Changing a nanobody against S-adenosylmethionine decarboxylase

Target, S-adenosylmethionine decarboxylase: MWGQHLILDLGDCDREAIKDPNRIRRFSSDLVDAIDMKAFGDPVLEHFATHDPQASGYTLVQLIETSNITAHFAEQSGDVYLDVFSCRAFPEEKAIAVCEKYFAPRHIKRTSLMRGTQRTPASNAA

Starting nanobody, numbered sequentially rather than by an antibody scheme: EVQLVESGGGLVQPGGSLRLSCAASRFTFSSSRMYWVRQAPGKGLEWVSEINLDFNTKKYPDSVKGRFTISRDNAKNTLYLQMNSLRPEDTAVYYCAAEQLKKDGNDYTLVEYRGQGTLVTVSS

All structures and binding effects here are computed rather than measured, and they may be mistaken.

1. What does N52L, in the binder's CDR2, do to the starting design? The candidate is predicted to bind better and becomes the incumbent, the design on which further changes are made. Asn52 forms a hydrogen bond with the target's Asp14, whereas Leu52 simply rests against that residue, and the neighbouring binder residue Leu53 gains contact with target Glu100. A closer fit of the loop may outweigh the lost hydrogen bond.

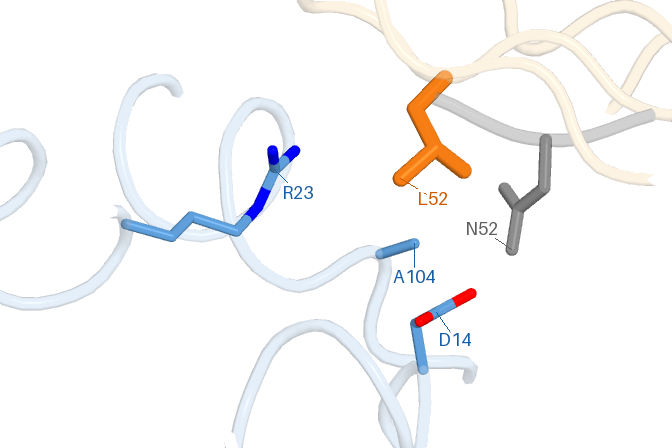
N52L near target Asp14, Arg23 and Ala104, with the old side chain in gray, the new one in orange and target residues in blue. Dashes in these pictures mark polar contacts in a single prediction; a bond that most other predictions lack is treated as absent in the text.

2. How does R33K, in CDR1, fare? It is predicted to be harmful, so Arg33 stays. The arginine forms a salt bridge with target Glu100, lies against Ala104 and hydrogen-bonds to the target backbone at Ala104 and Pro105. Lysine loses these contacts and leaves its charge near the similarly charged target Arg106. Positive charge alone seems insufficient without arginine's reach and its broad, hydrogen-donating tip.

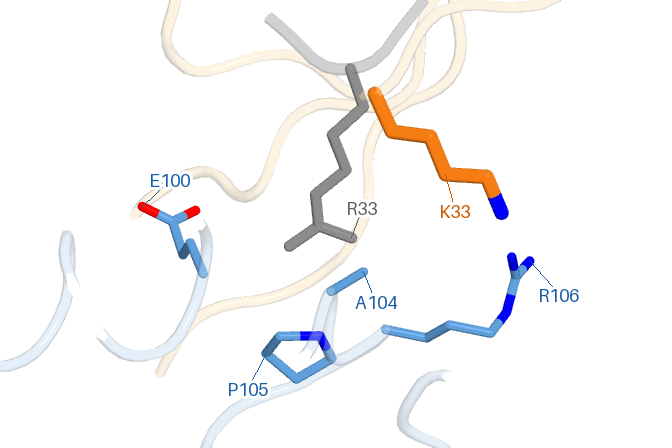
R33K with target Glu100, Ala104, Pro105 and Arg106.

3. What happens with L110Y, in CDR3? This candidate is predicted to bind worse and is set aside. The binder's Leu110 sits against the target's Arg106. With tyrosine, the complex cannot be modelled reliably, so there are no new contacts to interpret. One possibility is that the large ring needs more room than this position offers.

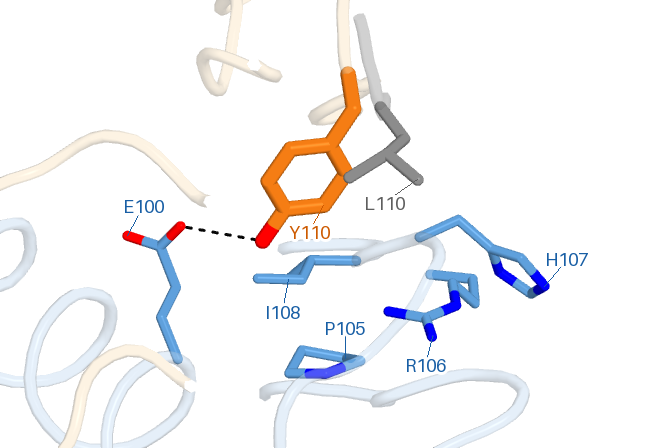
L110Y beside target Glu100 and the stretch from Pro105 to Ile108.

4. What is the effect of N106R, also in CDR3? Predicted binding is far worse, and the incumbent stands. The binder's Asn106 hydrogen-bonds to target Arg110, while the arginine variant has no dependable placement. Bringing a long, positive side chain toward another arginine could cause both crowding and repulsion, though that is an inference from chemistry alone.

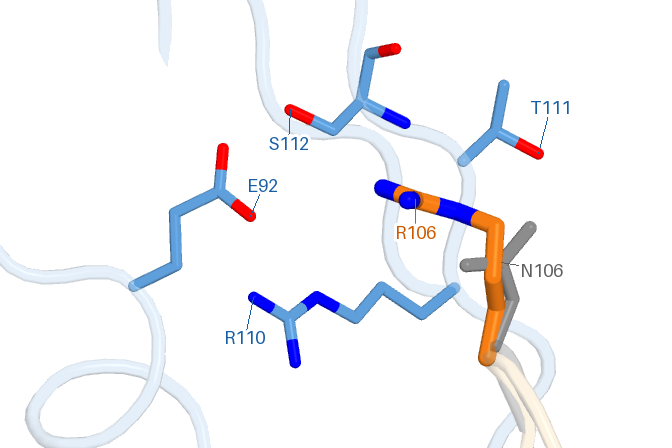
N106R with target Glu92, Arg110, Thr111 and Ser112.

5. How does the CDR3 change Y108T compare with the incumbent? It is predicted to be very harmful and is dropped. Tyr108 lays its ring against the target's Ile96 and Ile108, hydrogen-bonds to target Glu93 and pairs its backbone with that of Ile108. How the threonine variant would sit is uncertain, but such a short side chain probably cannot cover the isoleucines or reach the glutamate.

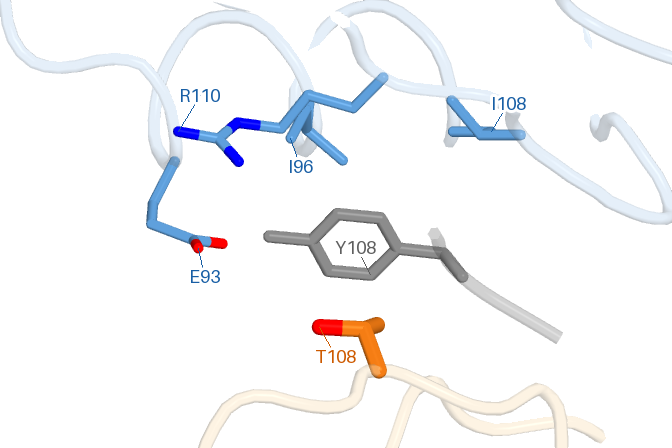
Y108T laid onto the earlier design's pose, with target Glu93, Ile96, Ile108 and Arg110.

6. What comes of L53W, in CDR2? The candidate is predicted to bind worse, so leucine is retained. Leu53 nestles against Glu100 and Lys101 on a target helix, residues whose carbon stems offer some nonpolar surface. Trp53 finds no lasting contact with the target, perhaps because it is too bulky for that spot. The binder's Phe55 now meets target Arg23, but this apparently does not make up the loss.

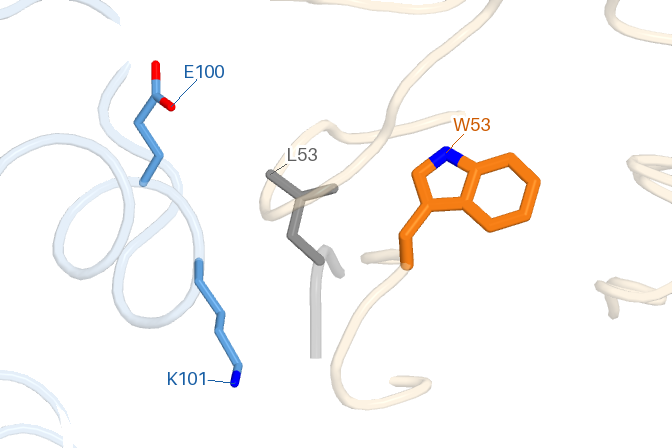
L53W next to target Glu100 and Lys101.

7. What about Y108I, in CDR3? It is predicted to bind far worse, and Tyr108 remains. Isoleucine is hydrophobic, but it has neither the ring that covers target Ile96 and Ile108 nor a hydroxyl to offer target Glu93. No trustworthy arrangement emerges for the variant. Taken with the threonine result, this suggests that the site favors tyrosine's length and flat shape over a shorter, branched side chain.

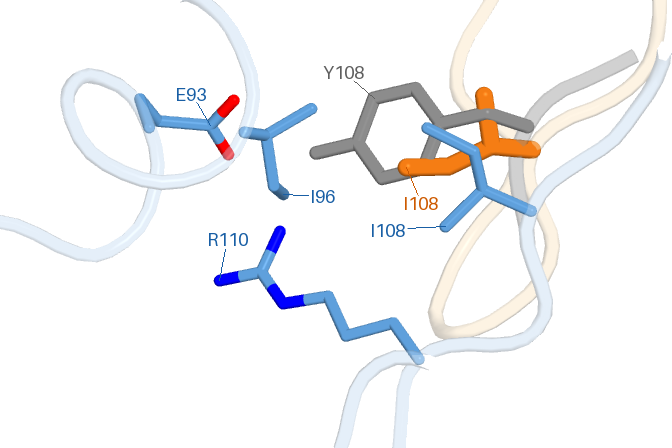
Y108I among target Glu93, Ile96, Ile108 and Arg110.

8. Does L101I, in CDR3, alter the prediction? Yes, the change is predicted to be strongly harmful and is not kept. The binder's Leu101 fits against Glu100 on the target helix and Ile108 on the target strand, while the placement of the isoleucine variant is unresolved. The two side chains are alike in size and hydrophobicity but branch at different carbons, so exact shape appears to matter here.

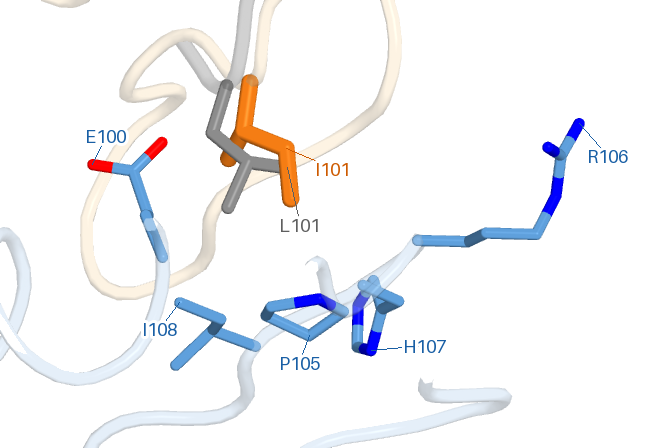
L101I with target Glu100, Pro105, Arg106, His107 and Ile108.

9. Where does D54W, in CDR2, leave the design? It is predicted to be harmless but no real help, so the incumbent keeps Asp54. The aspartate's salt bridge with target Arg23 gives way to contact between Trp54 and target Lys101. The binder's Phe55 also settles against the target's Arg23, Lys101 and Tyr102, while Leu53 loses touch with target Glu100. The gains and losses seem roughly to cancel.

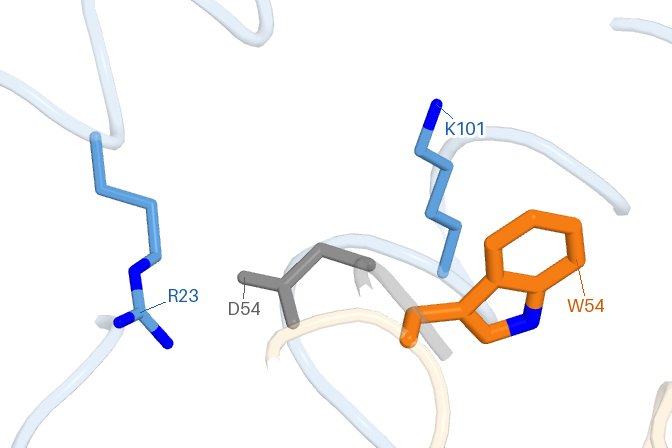
D54W near target Arg23 and Lys101.

10. How does the design respond to L101N, in CDR3? The candidate is predicted to bind much worse and is discarded. Asparagine branches at the same carbon as leucine, but puts a polar amide where Leu101 meets target Glu100 and Ile108. Its own contacts cannot be assigned with confidence. Alongside the isoleucine result, this implies that the position needs both leucine's shape and its nonpolar character.

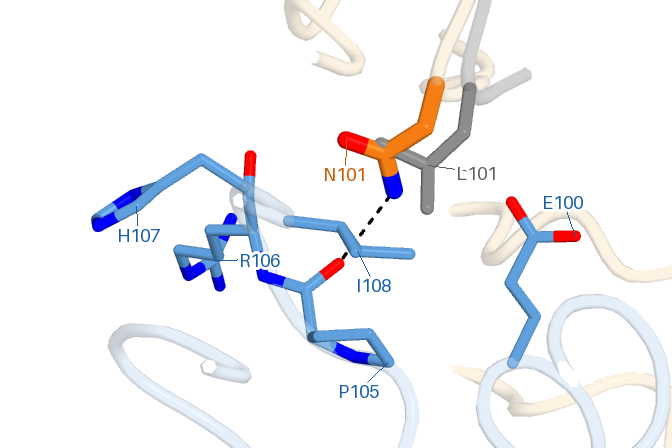
L101N beside target Glu100 and residues Pro105 to Ile108.

11. What does E99W, near the start of CDR3, bring? Predicted binding is about the same, and the incumbent is unchanged. The binder's Glu99 forms a salt bridge with target Arg106, and Trp99 leans against that arginine instead. Aromatic rings often associate well with arginine, so one interaction may be replacing another of similar value. A negative charge does not look essential at this position.

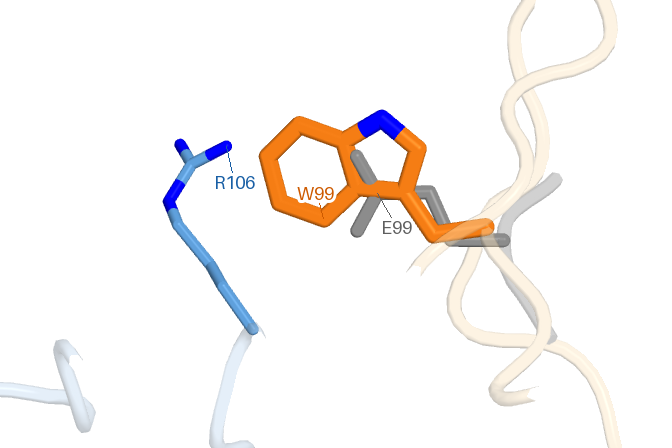
E99W with target Arg106.

12. What is the result of D107E/L110A, both in CDR3? Together they are predicted to be helpful, and the candidate becomes the incumbent. Asp107 touches target Lys109 and hydrogen-bonds to the backbone of target Arg110, whereas Glu107 bonds to target His107. Ala110 keeps leucine's contact with target Arg106 and adds a backbone-to-backbone hydrogen bond with it, and the binder's Asn106 gains the same kind of bond with target Arg110. The loop may now pair more closely with the target strand, but neither change is tested alone, so neither can take the credit.

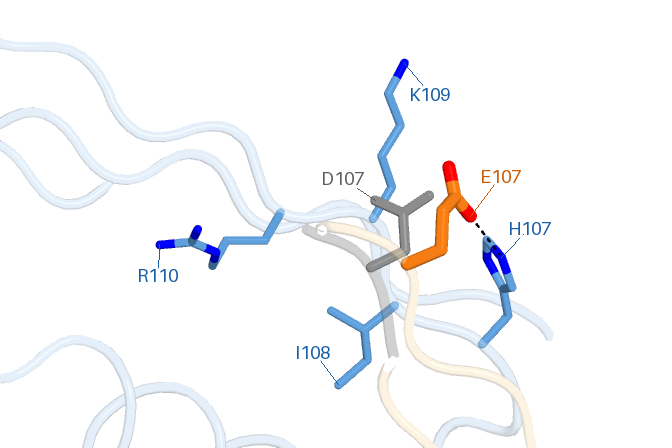
D107E with target His107, Ile108, Lys109 and Arg110.

13. How does R33V, in CDR1, turn out? It is predicted to bind far worse, leaving Arg33 in place. In this incumbent the arginine hydrogen-bonds to the backbone of target Ala104, despite lying near the positive charge of target Arg106. Valine would remove that repulsion, yet the variant yields no reliable binding geometry. As with lysine, losing arginine's long reach to the target backbone is a likely cost.

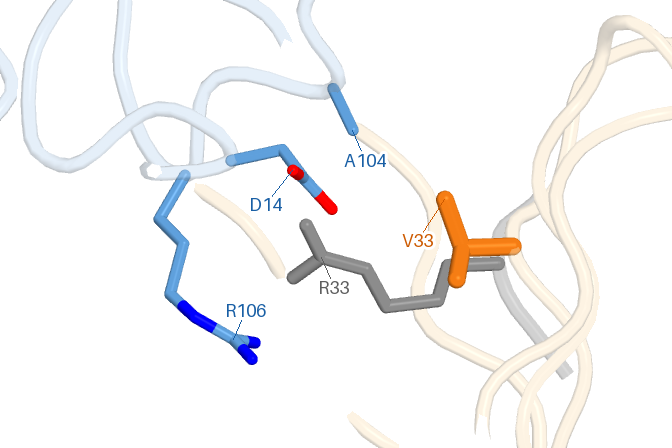
R33V near target Asp14, Ala104 and Arg106.

14. What follows from E99L, in CDR3? The candidate is predicted to bind better and takes over as the incumbent. Glu99's salt bridge with target Arg106 disappears, and Leu99 only grazes that residue. Elsewhere, the binder's Arg33 gains contact with target Glu100 and a hydrogen bond to the backbone of target Pro105, and the binder's Lys59 meets target Asp14. The benefit may therefore be indirect. Since tryptophan also removes the charge but brings no gain, leucine's moderate size could be what lets nearby residues settle.

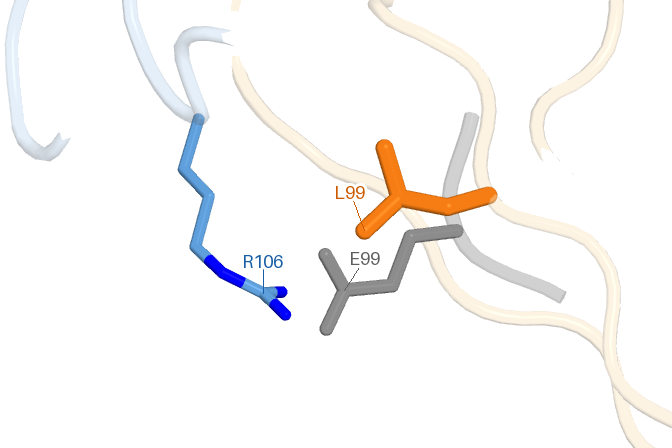
E99L beside target Arg106.

15. What difference does S32T, in CDR1, make? It is predicted to be helpful and is carried forward into the incumbent. Neither serine nor threonine has a persistent contact with the target, so the contacts do not explain the result. The added methyl group might steady the loop that carries Arg33, but that is conjecture.

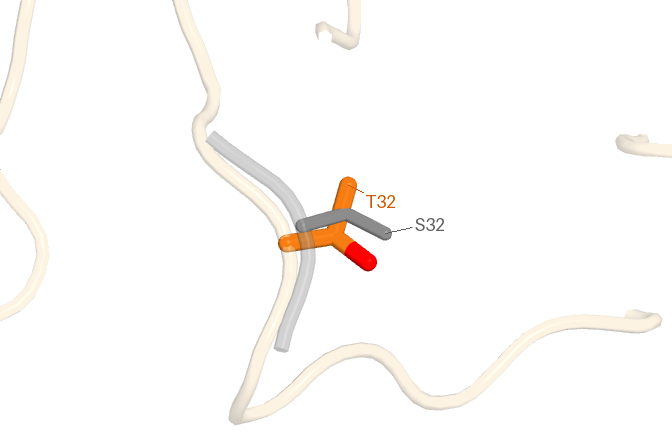
S32T, with no target residue close enough to be drawn.

16. How does N106Y, in CDR3, perform? This candidate is predicted to bind worse, so Asn106 is kept. The asparagine lies against target Arg110 and hydrogen-bonds to it, in addition to the pairing of their backbones. Tyrosine preserves only the backbone pairing. The binder's Tyr108 gains a hydrogen bond to target Arg110, but its Glu112 loses a salt bridge with target Arg106. Together with the arginine result, this points to a preference for a compact polar side chain.

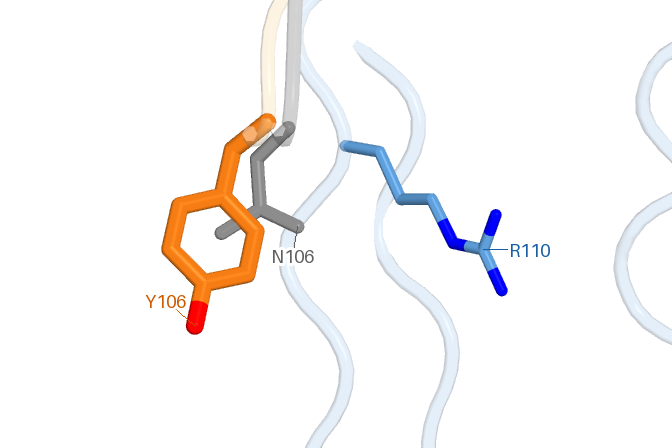
N106Y next to target Arg110.

The best design overall carries S32T/N52L/E99L/D107E/L110A. It is predicted to bind far better than the starting nanobody, and its interface is modelled with confidence.

Final sequence: EVQLVESGGGLVQPGGSLRLSCAASRFTFSSTRMYWVRQAPGKGLEWVSEILLDFNTKKYPDSVKGRFTISRDNAKNTLYLQMNSLRPEDTAVYYCAALQLKKDGNEYTAVEYRGQGTLVTVSS

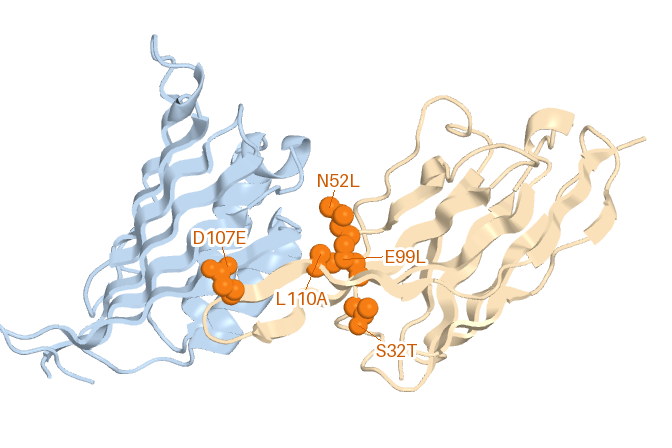
The whole final complex, with the target in pale blue, the binder in pale orange and the side chains that differ from the start as orange spheres.

What does this target want from a binder? The predictions favor a CDR3 that pairs its backbone with the target strand from Arg106 to Arg110, through binder positions 106, 108 and 110. They favor a compact asparagine at 106, a tyrosine at 108 to span the target's Ile96 and Ile108 and reach Glu93, and a leucine at 101 between helix and strand. Glu107 and Ala110 are favored as a pair. In CDR1, Arg33 holds the target's Glu100 and the backbone of Ala104 and Pro105.

Around this core, leucine is preferred at binder positions 52, 53 and 99, and threonine at 32. The final model also has salt bridges from binder Asp54 to target Arg23, Lys59 to Asp14 and Glu16, Lys103 to Glu93, and Glu112 to Arg106, although the results at 54 and 99 suggest that such pairs can be replaceable. The predictions argue against bulky side chains at binder positions 53, 106 and 110, and against replacing Arg33, Leu101 or Tyr108. Even close substitutes, such as lysine at 33 or isoleucine at 101, are expected to weaken binding.